# Shaping a minibinder for dephospho-CoA kinase

An oily patch edged with charges asks two things of a binder: to cover the hydrocarbon closely, and to offer partners to any polar groups it shields from water. The site considered here, on dephospho-CoA kinase from the OM43 clade, poses this problem. Leucine, isoleucine and phenylalanine side chains lie among acids and bases, and a 63-residue minibinder with three helices has to accommodate them all.

Target sequence: MLERKILIYGSIGSGKTTFSKEIFSGLPLFELDEINRNLIEPGNSGYIELKKIISAEYFDDDGHVNKKTLKVDLFNDNRLREKIENILHPLIFDELDKFIKGKDSYVVISPLVKTVLQKIKFDLKIKVVCNTNLQIKRVESRDNLEKNIIKKIIAYQENNYELVQPDFIFDSAGNLDVQLIKLKNIL

Starting binder: MSFEELLDNYFRRPFSREEMIRRLRSFSGFGGDDDDDDYESMSDEELRALVNERVLELQRAFS

This is the structural model for those sequences.
Amino acid sequence: MLERKILIYGSIGSGKTTFSKEIFSGLPLFELDEINRNLIEPGNSGYIELKKIISAEYFDDDGHVNKKTLKVDLFNDNRLREKIENILHPLIFDELDKFIKGKDSYVVISPLVKTVLQKIKFDLKIKVVCNTNLQIKRVESRDNLEKNIIKKIIAYQENNYELVQPDFIFDSAGNLDVQLIKLKNIL
Amino acid sequence: MSFEELLDNYFRRPFSREEMIRRLRSFSGFGGDDDDDDYESMSDEELRALVNERVLELQRAFS
């Protein structure tokens, strides 16, 4: 019975979500970034708690979290980041607990590895990478962020991976056929 | 569906003509070391057979 708990991780713009949805859509998928975005929508639990503790400057005129402004300051201000993480991580873990309950096979997709590894012993850990210039181009187009901020985010996330040993490294700009054949061989 | 079945299904999917040509061009430097546009003159059946041949060559190289 080959029941597998799979972690797919990589820094912003690495292509981890695209890779995961292309290859693993036949398994239950938990994407931490999507859950986080949902939690901070107006009226949801993450939003309510954030509104109590972070400055009004991080909310737009319609009351939505200004994700660009927050993301920039998050990577420049450790105290702000800790405040936000202390609110959001328990909420993300509650959603993860609900997702994994009763399941023996699934995929978790995350740019944040340490928190997920504390809860789940994965059978397979896949790191998704690509060259930094491609990452920057992808994120500039998607998030409308300045290059220097994107570089800081990548560096922060990659440092978080320093002690993690992947079972397989997937290059999202590389030959897909070759890499999938190699992945099949390590099973 | 198992993870192994998901990987096998990728190789069995019905690739479009454009995808088959793109994959063949990406195999350049592997066994079939021709980077040319003769693929554009092949039928879909010929392209599919050639893709399958190149995939088998890669599988043998990594076995």

Every structure and every effect on binding described here comes from a structure prediction model's assessment of the interface, and none was measured. Each step edits the running best and is compared with it. Edited positions always belong to the binder.

## Step 1: Leu6Met and Phe27Tyr

Leu6, in the first helix, rests on the target's Phe24, Gly26 and Leu27, while Phe27, in the second, lies against the target's Asp177. With both replaced, predicted affinity is essentially unchanged, and the starting design remains the running best.

Met6 reaches the same neighbors as leucine, and Tyr27 adds a hydrogen bond to Asp177. A paired trial cannot tell us whether both edits are neutral or one offsets the other.

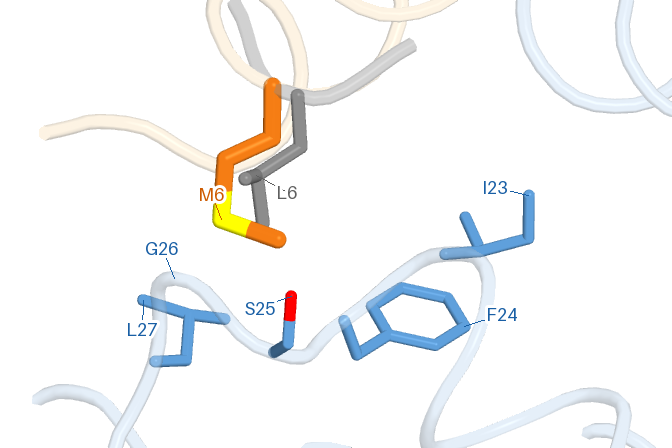
Leu6Met beside target residues Ile23 through Leu27, with the old side chain in gray, the new one in orange and the target's residues in blue. Here and below, any dashes link polar atoms that lie close in one sampled model; the description keeps to bonds found in a majority of the models.

## Step 2: Asp8Glu and Phe11Val

In the first helix, Asp8 forms a salt bridge with the target's Lys184, and Phe11 covers the target's Asp177, Leu180 and Ile181. The double edit is computed to be unfavorable and is dropped.

The model cannot place this variant reliably, so its contacts are unknown. Shrinking a ring to valine could leave a gap, and lengthening the acid could disturb the salt bridge, but the two effects cannot be separated.

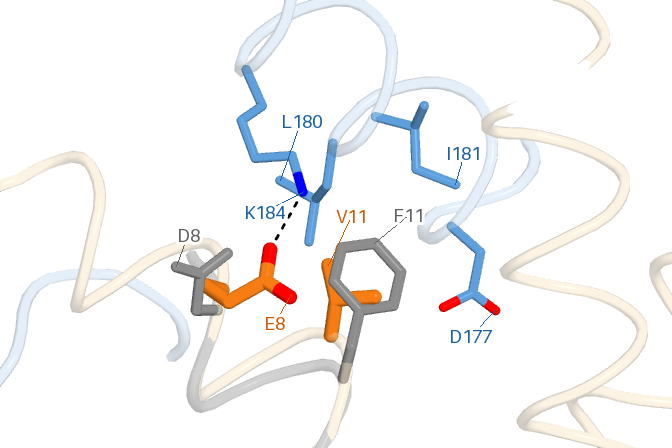
Phe11Val and Asp8Glu with the target's Asp177, Leu180, Ile181 and Lys184.

## Step 3: Leu7Ile

Leu7, also in the first helix, contacts the target's Leu183 and Lys184. With isoleucine here, predicted affinity increases, and this design becomes the running best.

Ile7 has the same partners, so the contacts alone do not explain the gain. Isoleucine branches closer to the backbone, which may fit it more snugly against Leu183 and the hydrocarbon stem of Lys184.

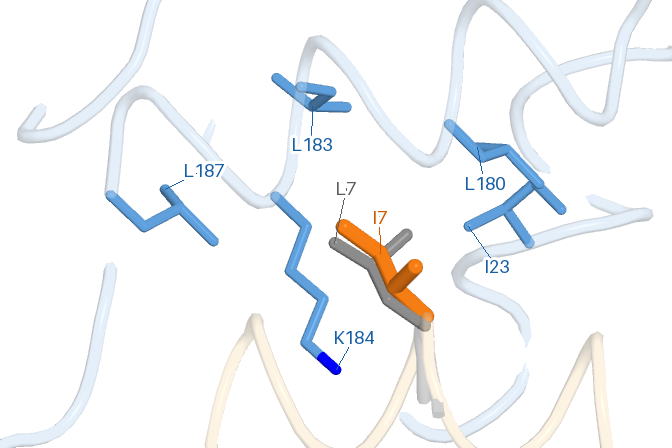
Leu7Ile among the target's Ile23, Leu180, Leu183, Lys184 and Leu187.

## Step 4: Leu6Met

This time the leucine that meets the target's Phe24, Gly26 and Leu27 is replaced on its own. Computed binding holds about level, and Leu6 stays.

Met6 retains Phe24 and Leu27 but loses Gly26, while the binder's Phe3 slips away from the target's Phe24 and Leu183. A flexible hydrophobic chain seems adequate here, without offering any advantage.

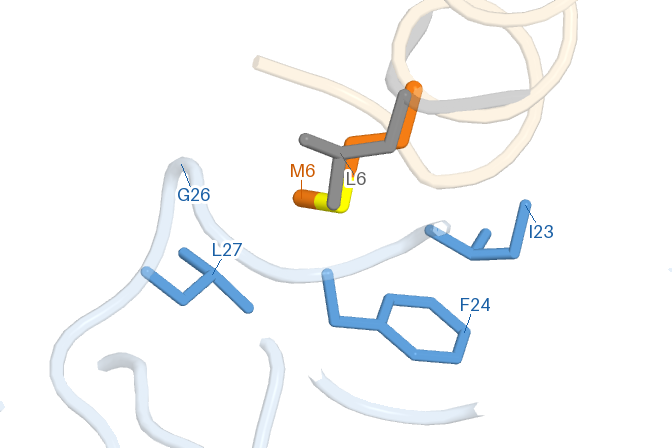
Leu6Met next to the target's Ile23, Phe24, Gly26 and Leu27.

## Step 5: Glu4Asp

In the running best, Glu4 lies near the start of the first helix, against the target's Lys184 and Leu187. The shorter acid is predicted to bind about equally well and is not adopted.

Asp4 only grazes those residues, which suggests that this contact contributes little.

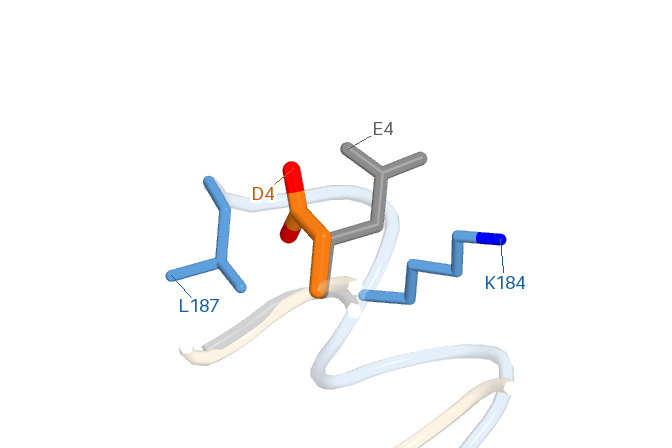
Glu4Asp with the target's Lys184 and Leu187.

## Step 6: Phe27Tyr

The ring of Phe27, which leans on the target's Asp177, now gains a hydroxyl with no accompanying edit. Computed binding goes up, and Tyr27 joins Ile7 in the running best.

Tyrosine preserves the ring contact and hydrogen-bonds to Asp177, plausibly compensating the carboxylate for lost water. The gain comes even though the binder's Phe3 loses touch with the target's Phe24 and Leu183. The same bond brought no net benefit in step 1, where Met6 and Leu7 were present, so its value may depend on context.

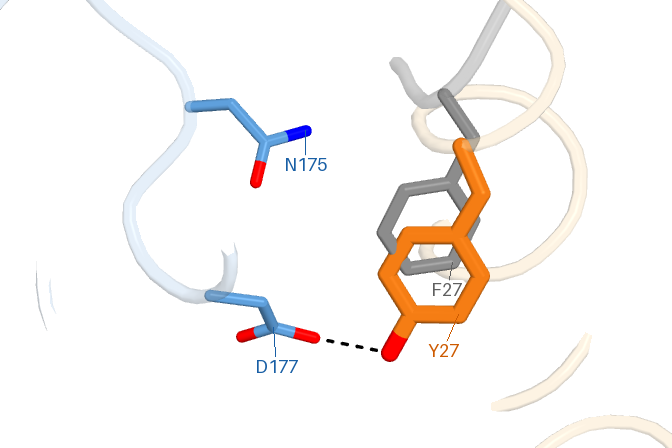
Phe27Tyr near the target's Asn175 and Asp177.

## Step 7: Arg13Asn

From the loop after the first helix, Arg13 makes a salt bridge with the target's Glu22 and a hydrogen bond to its backbone. The asparagine variant is expected to be a weaker binder, so arginine stays.

Asn13, short and uncharged, finds no lasting partner. The binder's Phe3 regains its lost contacts and Glu4 trades the target's Lys184 for a salt bridge with Arg4, but these shifts apparently cannot make up for releasing Glu22.

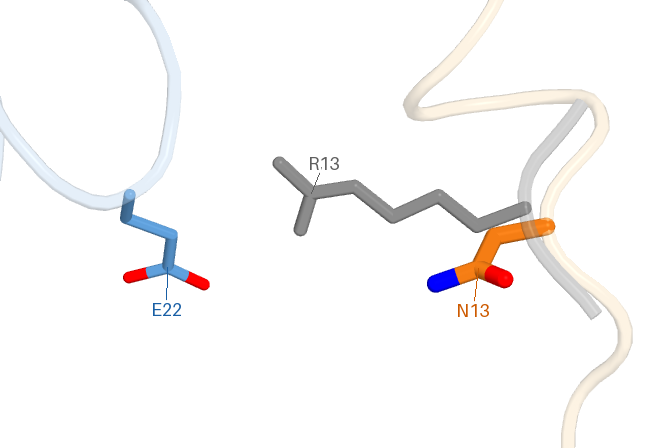
Arg13Asn and the target's Glu22.

## Step 8: Phe3Leu

At the tip of the first helix, Phe3 currently touches the target's Arg4, Ile6, Leu124 and Leu187. Leucine is computed to be favorable and is carried forward.

Leu3 keeps Leu187 and exchanges the other partners for Phe24 and Leu183. The smaller side chain probably settles more easily into this hydrophobic cluster, which the ring reached only in some designs.

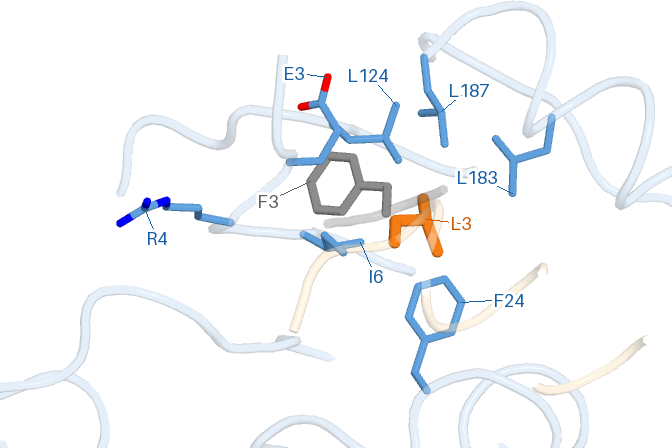
Phe3Leu with the target's Arg4, Ile6, Phe24, Leu124, Leu183 and Leu187.

## Step 9: Gln59Glu

Gln59, in the third helix, sits against the target's Ile181. Making it an acid leaves predicted affinity much as it was, and the running best stands.

Glu59 still touches Ile181 and adds a salt bridge to the target's Lys184. Such pairs often yield little near solvent, because both charges must give up favorable interactions with water.

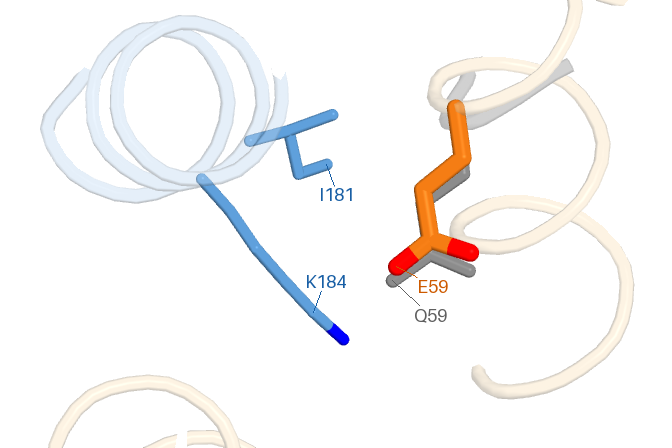
Gln59Glu beside the target's Ile181 and Lys184.

## Step 10: Phe30Tyr and Asp37Val

Both positions lie in the long loop after the second helix. Phe30 contacts the target's Asn175 and Val178, whereas Asp37 has no consistent target partner. The resulting design is predicted to bind better, and both edits enter the running best.

Tyr30 keeps the same neighbors, Val37 stays off the interface, and the binder's Tyr10 loses its close packing with the target's Asp177. None of this explains the gain. The loop may behave differently with one acid fewer, but neither edit can be credited alone.

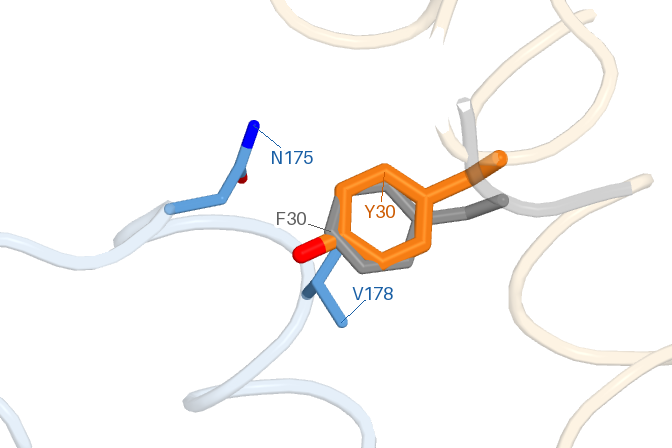
Phe30Tyr with the target's Asn175 and Val178.

## Step 11: Met42Phe and Val55Ile

Met42, in the loop before the third helix, makes no sustained target contact, and Val55, within that helix, just brushes the target's Ile181. Predicted affinity decreases when both are enlarged, so the pair is discarded.

Phe42 remains off the target and Ile55 is still marginal, while the binder's Arg13 loses its hydrogen bond to the backbone of the target's Glu22. Added bulk may shift the binder's own packing, though either edit could be responsible.

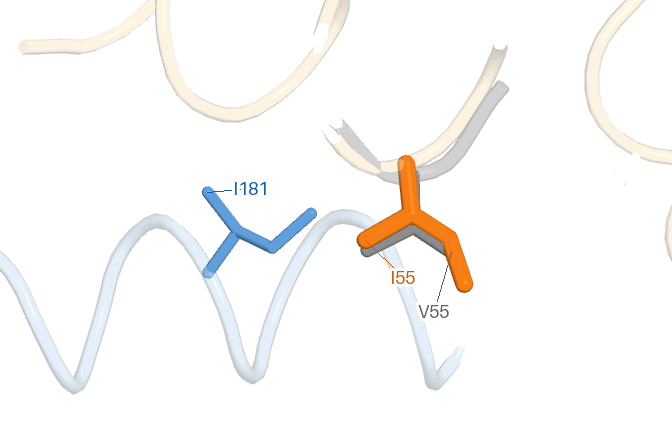
Val55Ile near the target's Ile181.

## Step 12: Phe11Tyr

This edit adds a hydroxyl to the ring that spans the target's Asp177, Leu180 and Ile181. Computed binding goes down sharply, and Phe11 is retained.

Tyr11 hydrogen-bonds to the backbone of Asp177 and still touches Leu180, but leaves Ile181, as does the binder's Phe62. The binder's Tyr10 and Arg13 also lose their hydrogen bonds to Asp177 and the Glu22 backbone, respectively. Accommodating the hydroxyl seems to displace the ring and unsettle the surrounding interface.

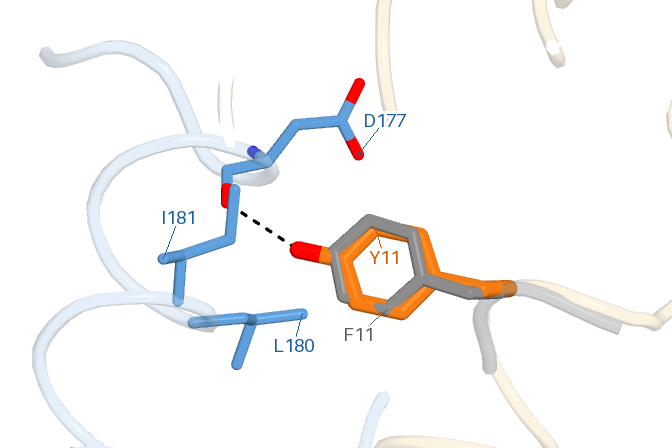
Phe11Tyr against the target's Asp177, Leu180 and Ile181.

## Step 13: Leu6Met and Ser28Asp

Leu6 still lies on the target's Phe24, Gly26 and Leu27, and Ser28, in the second helix, has no regular target contact. This combination is predicted to bind worse and is set aside.

Met6 again misses Gly26, Asp28 finds no partner, and the binder's Phe62 loses the target's Ile181. Methionine's earlier neutrality casts suspicion on Asp28, which brings another negative charge just ahead of an acidic loop, but that edit is not tested alone.

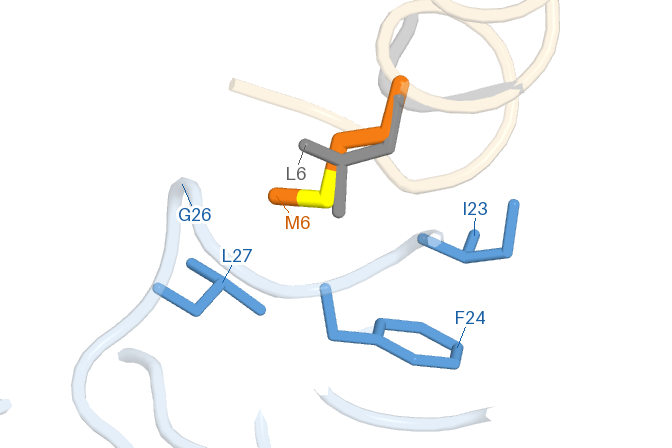
Leu6Met alongside the target's Ile23, Phe24, Gly26 and Leu27.

## Step 14: Glu45Ala

Glu45 belongs to the third helix and does not engage the target. Alanine makes no appreciable difference to computed binding, and the glutamate is kept.

Ala45 is likewise out of contact, consistent with a position that matters little to the interface.

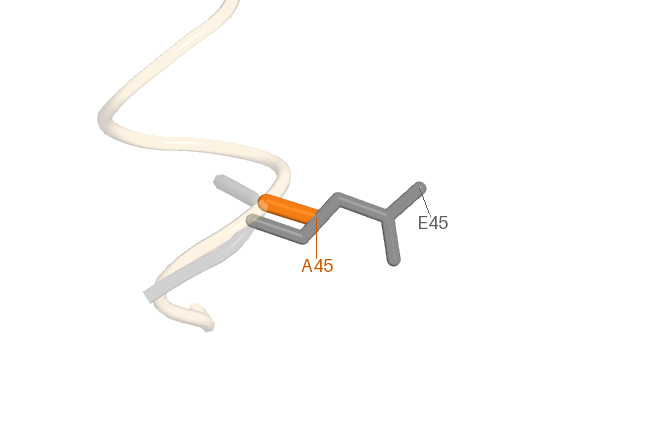
Glu45Ala, with no target residue close enough to be drawn.

## Step 15: Phe11Leu

Here the ring over the target's Asp177, Leu180 and Ile181 gives way to a smaller aliphatic group. This variant is expected to be a much weaker binder, leaving the running best unchanged.

Leu11 reaches only Asp177. The binder's Leu6 loses the target's Phe24, and the Tyr10 and Arg13 hydrogen bonds lost in step 12 disappear again, with Tyr10 now bonding to the target's Glu22. Because tyrosine also fares badly, and valine was part of an unfavorable pair, the position probably needs both phenylalanine's reach and its nonpolar tip.

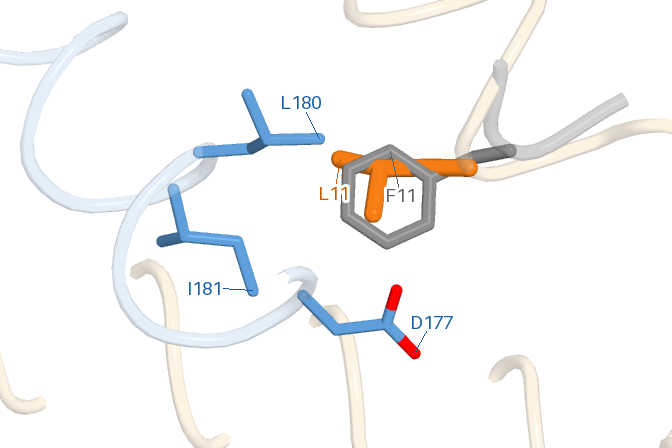
Phe11Leu with the target's Asp177, Leu180 and Ile181.

## The final design

The overall best is the design from step 10, carrying Phe3Leu, Leu7Ile, Phe27Tyr, Phe30Tyr and Asp37Val. It is predicted to bind far better than the starting design, and its interface is modelled with confidence.

Final binder: MSLEELIDNYFRRPFSREEMIRRLRSYSGYGGDDDDVDYESMSDEELRALVNERVLELQRAFS

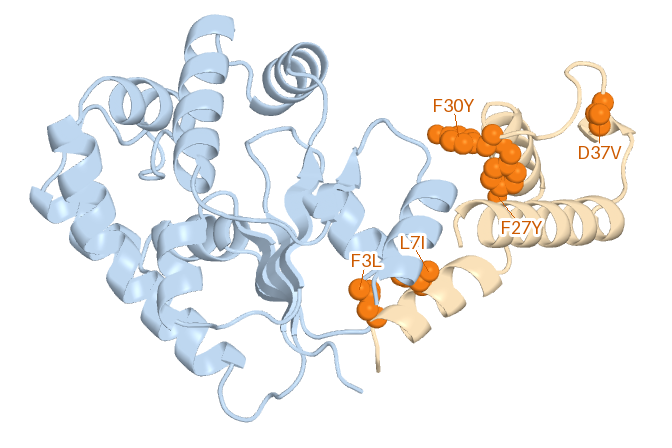
The whole final complex, with the target in pale blue, the binder in pale orange and the side chains that differ from the start as orange spheres.

## What this target wants from a binder

The predictions favor closely fitted hydrophobic side chains along the binder's first helix. Phe11, covering the target's Leu180 and Ile181, is the most sensitive position tested. Isoleucine is preferred at 7, against Leu180, Leu183 and Lys184, and leucine at 3, against Phe24 and Leu187. Position 6 accepts leucine or methionine. From the third helix, Leu58 and Phe62 cover the target's Val178 and Ile181, although neither was varied.

Around this core, the predictions favor partners for the target's acids: binder Arg13 for Glu22, and Tyr27 for Asp177, which the binder's Tyr10 and Arg23 also engage. Binder Asp8 pairs with Lys184 and Ser26 with Asn175, but their individual worth is untested. Tyr30 and Val37 are supported only as a pair.

The modelled results argue against shrinking Phe11 or giving it a hydroxyl, and against replacing Arg13 with a short neutral residue. They also disfavor Phe42 with Ile55, and Met6 with Asp28. An extra salt bridge to Lys184 brings no predicted gain, and a new hydrogen bond appears worthwhile only when the hydrophobic core stays in place.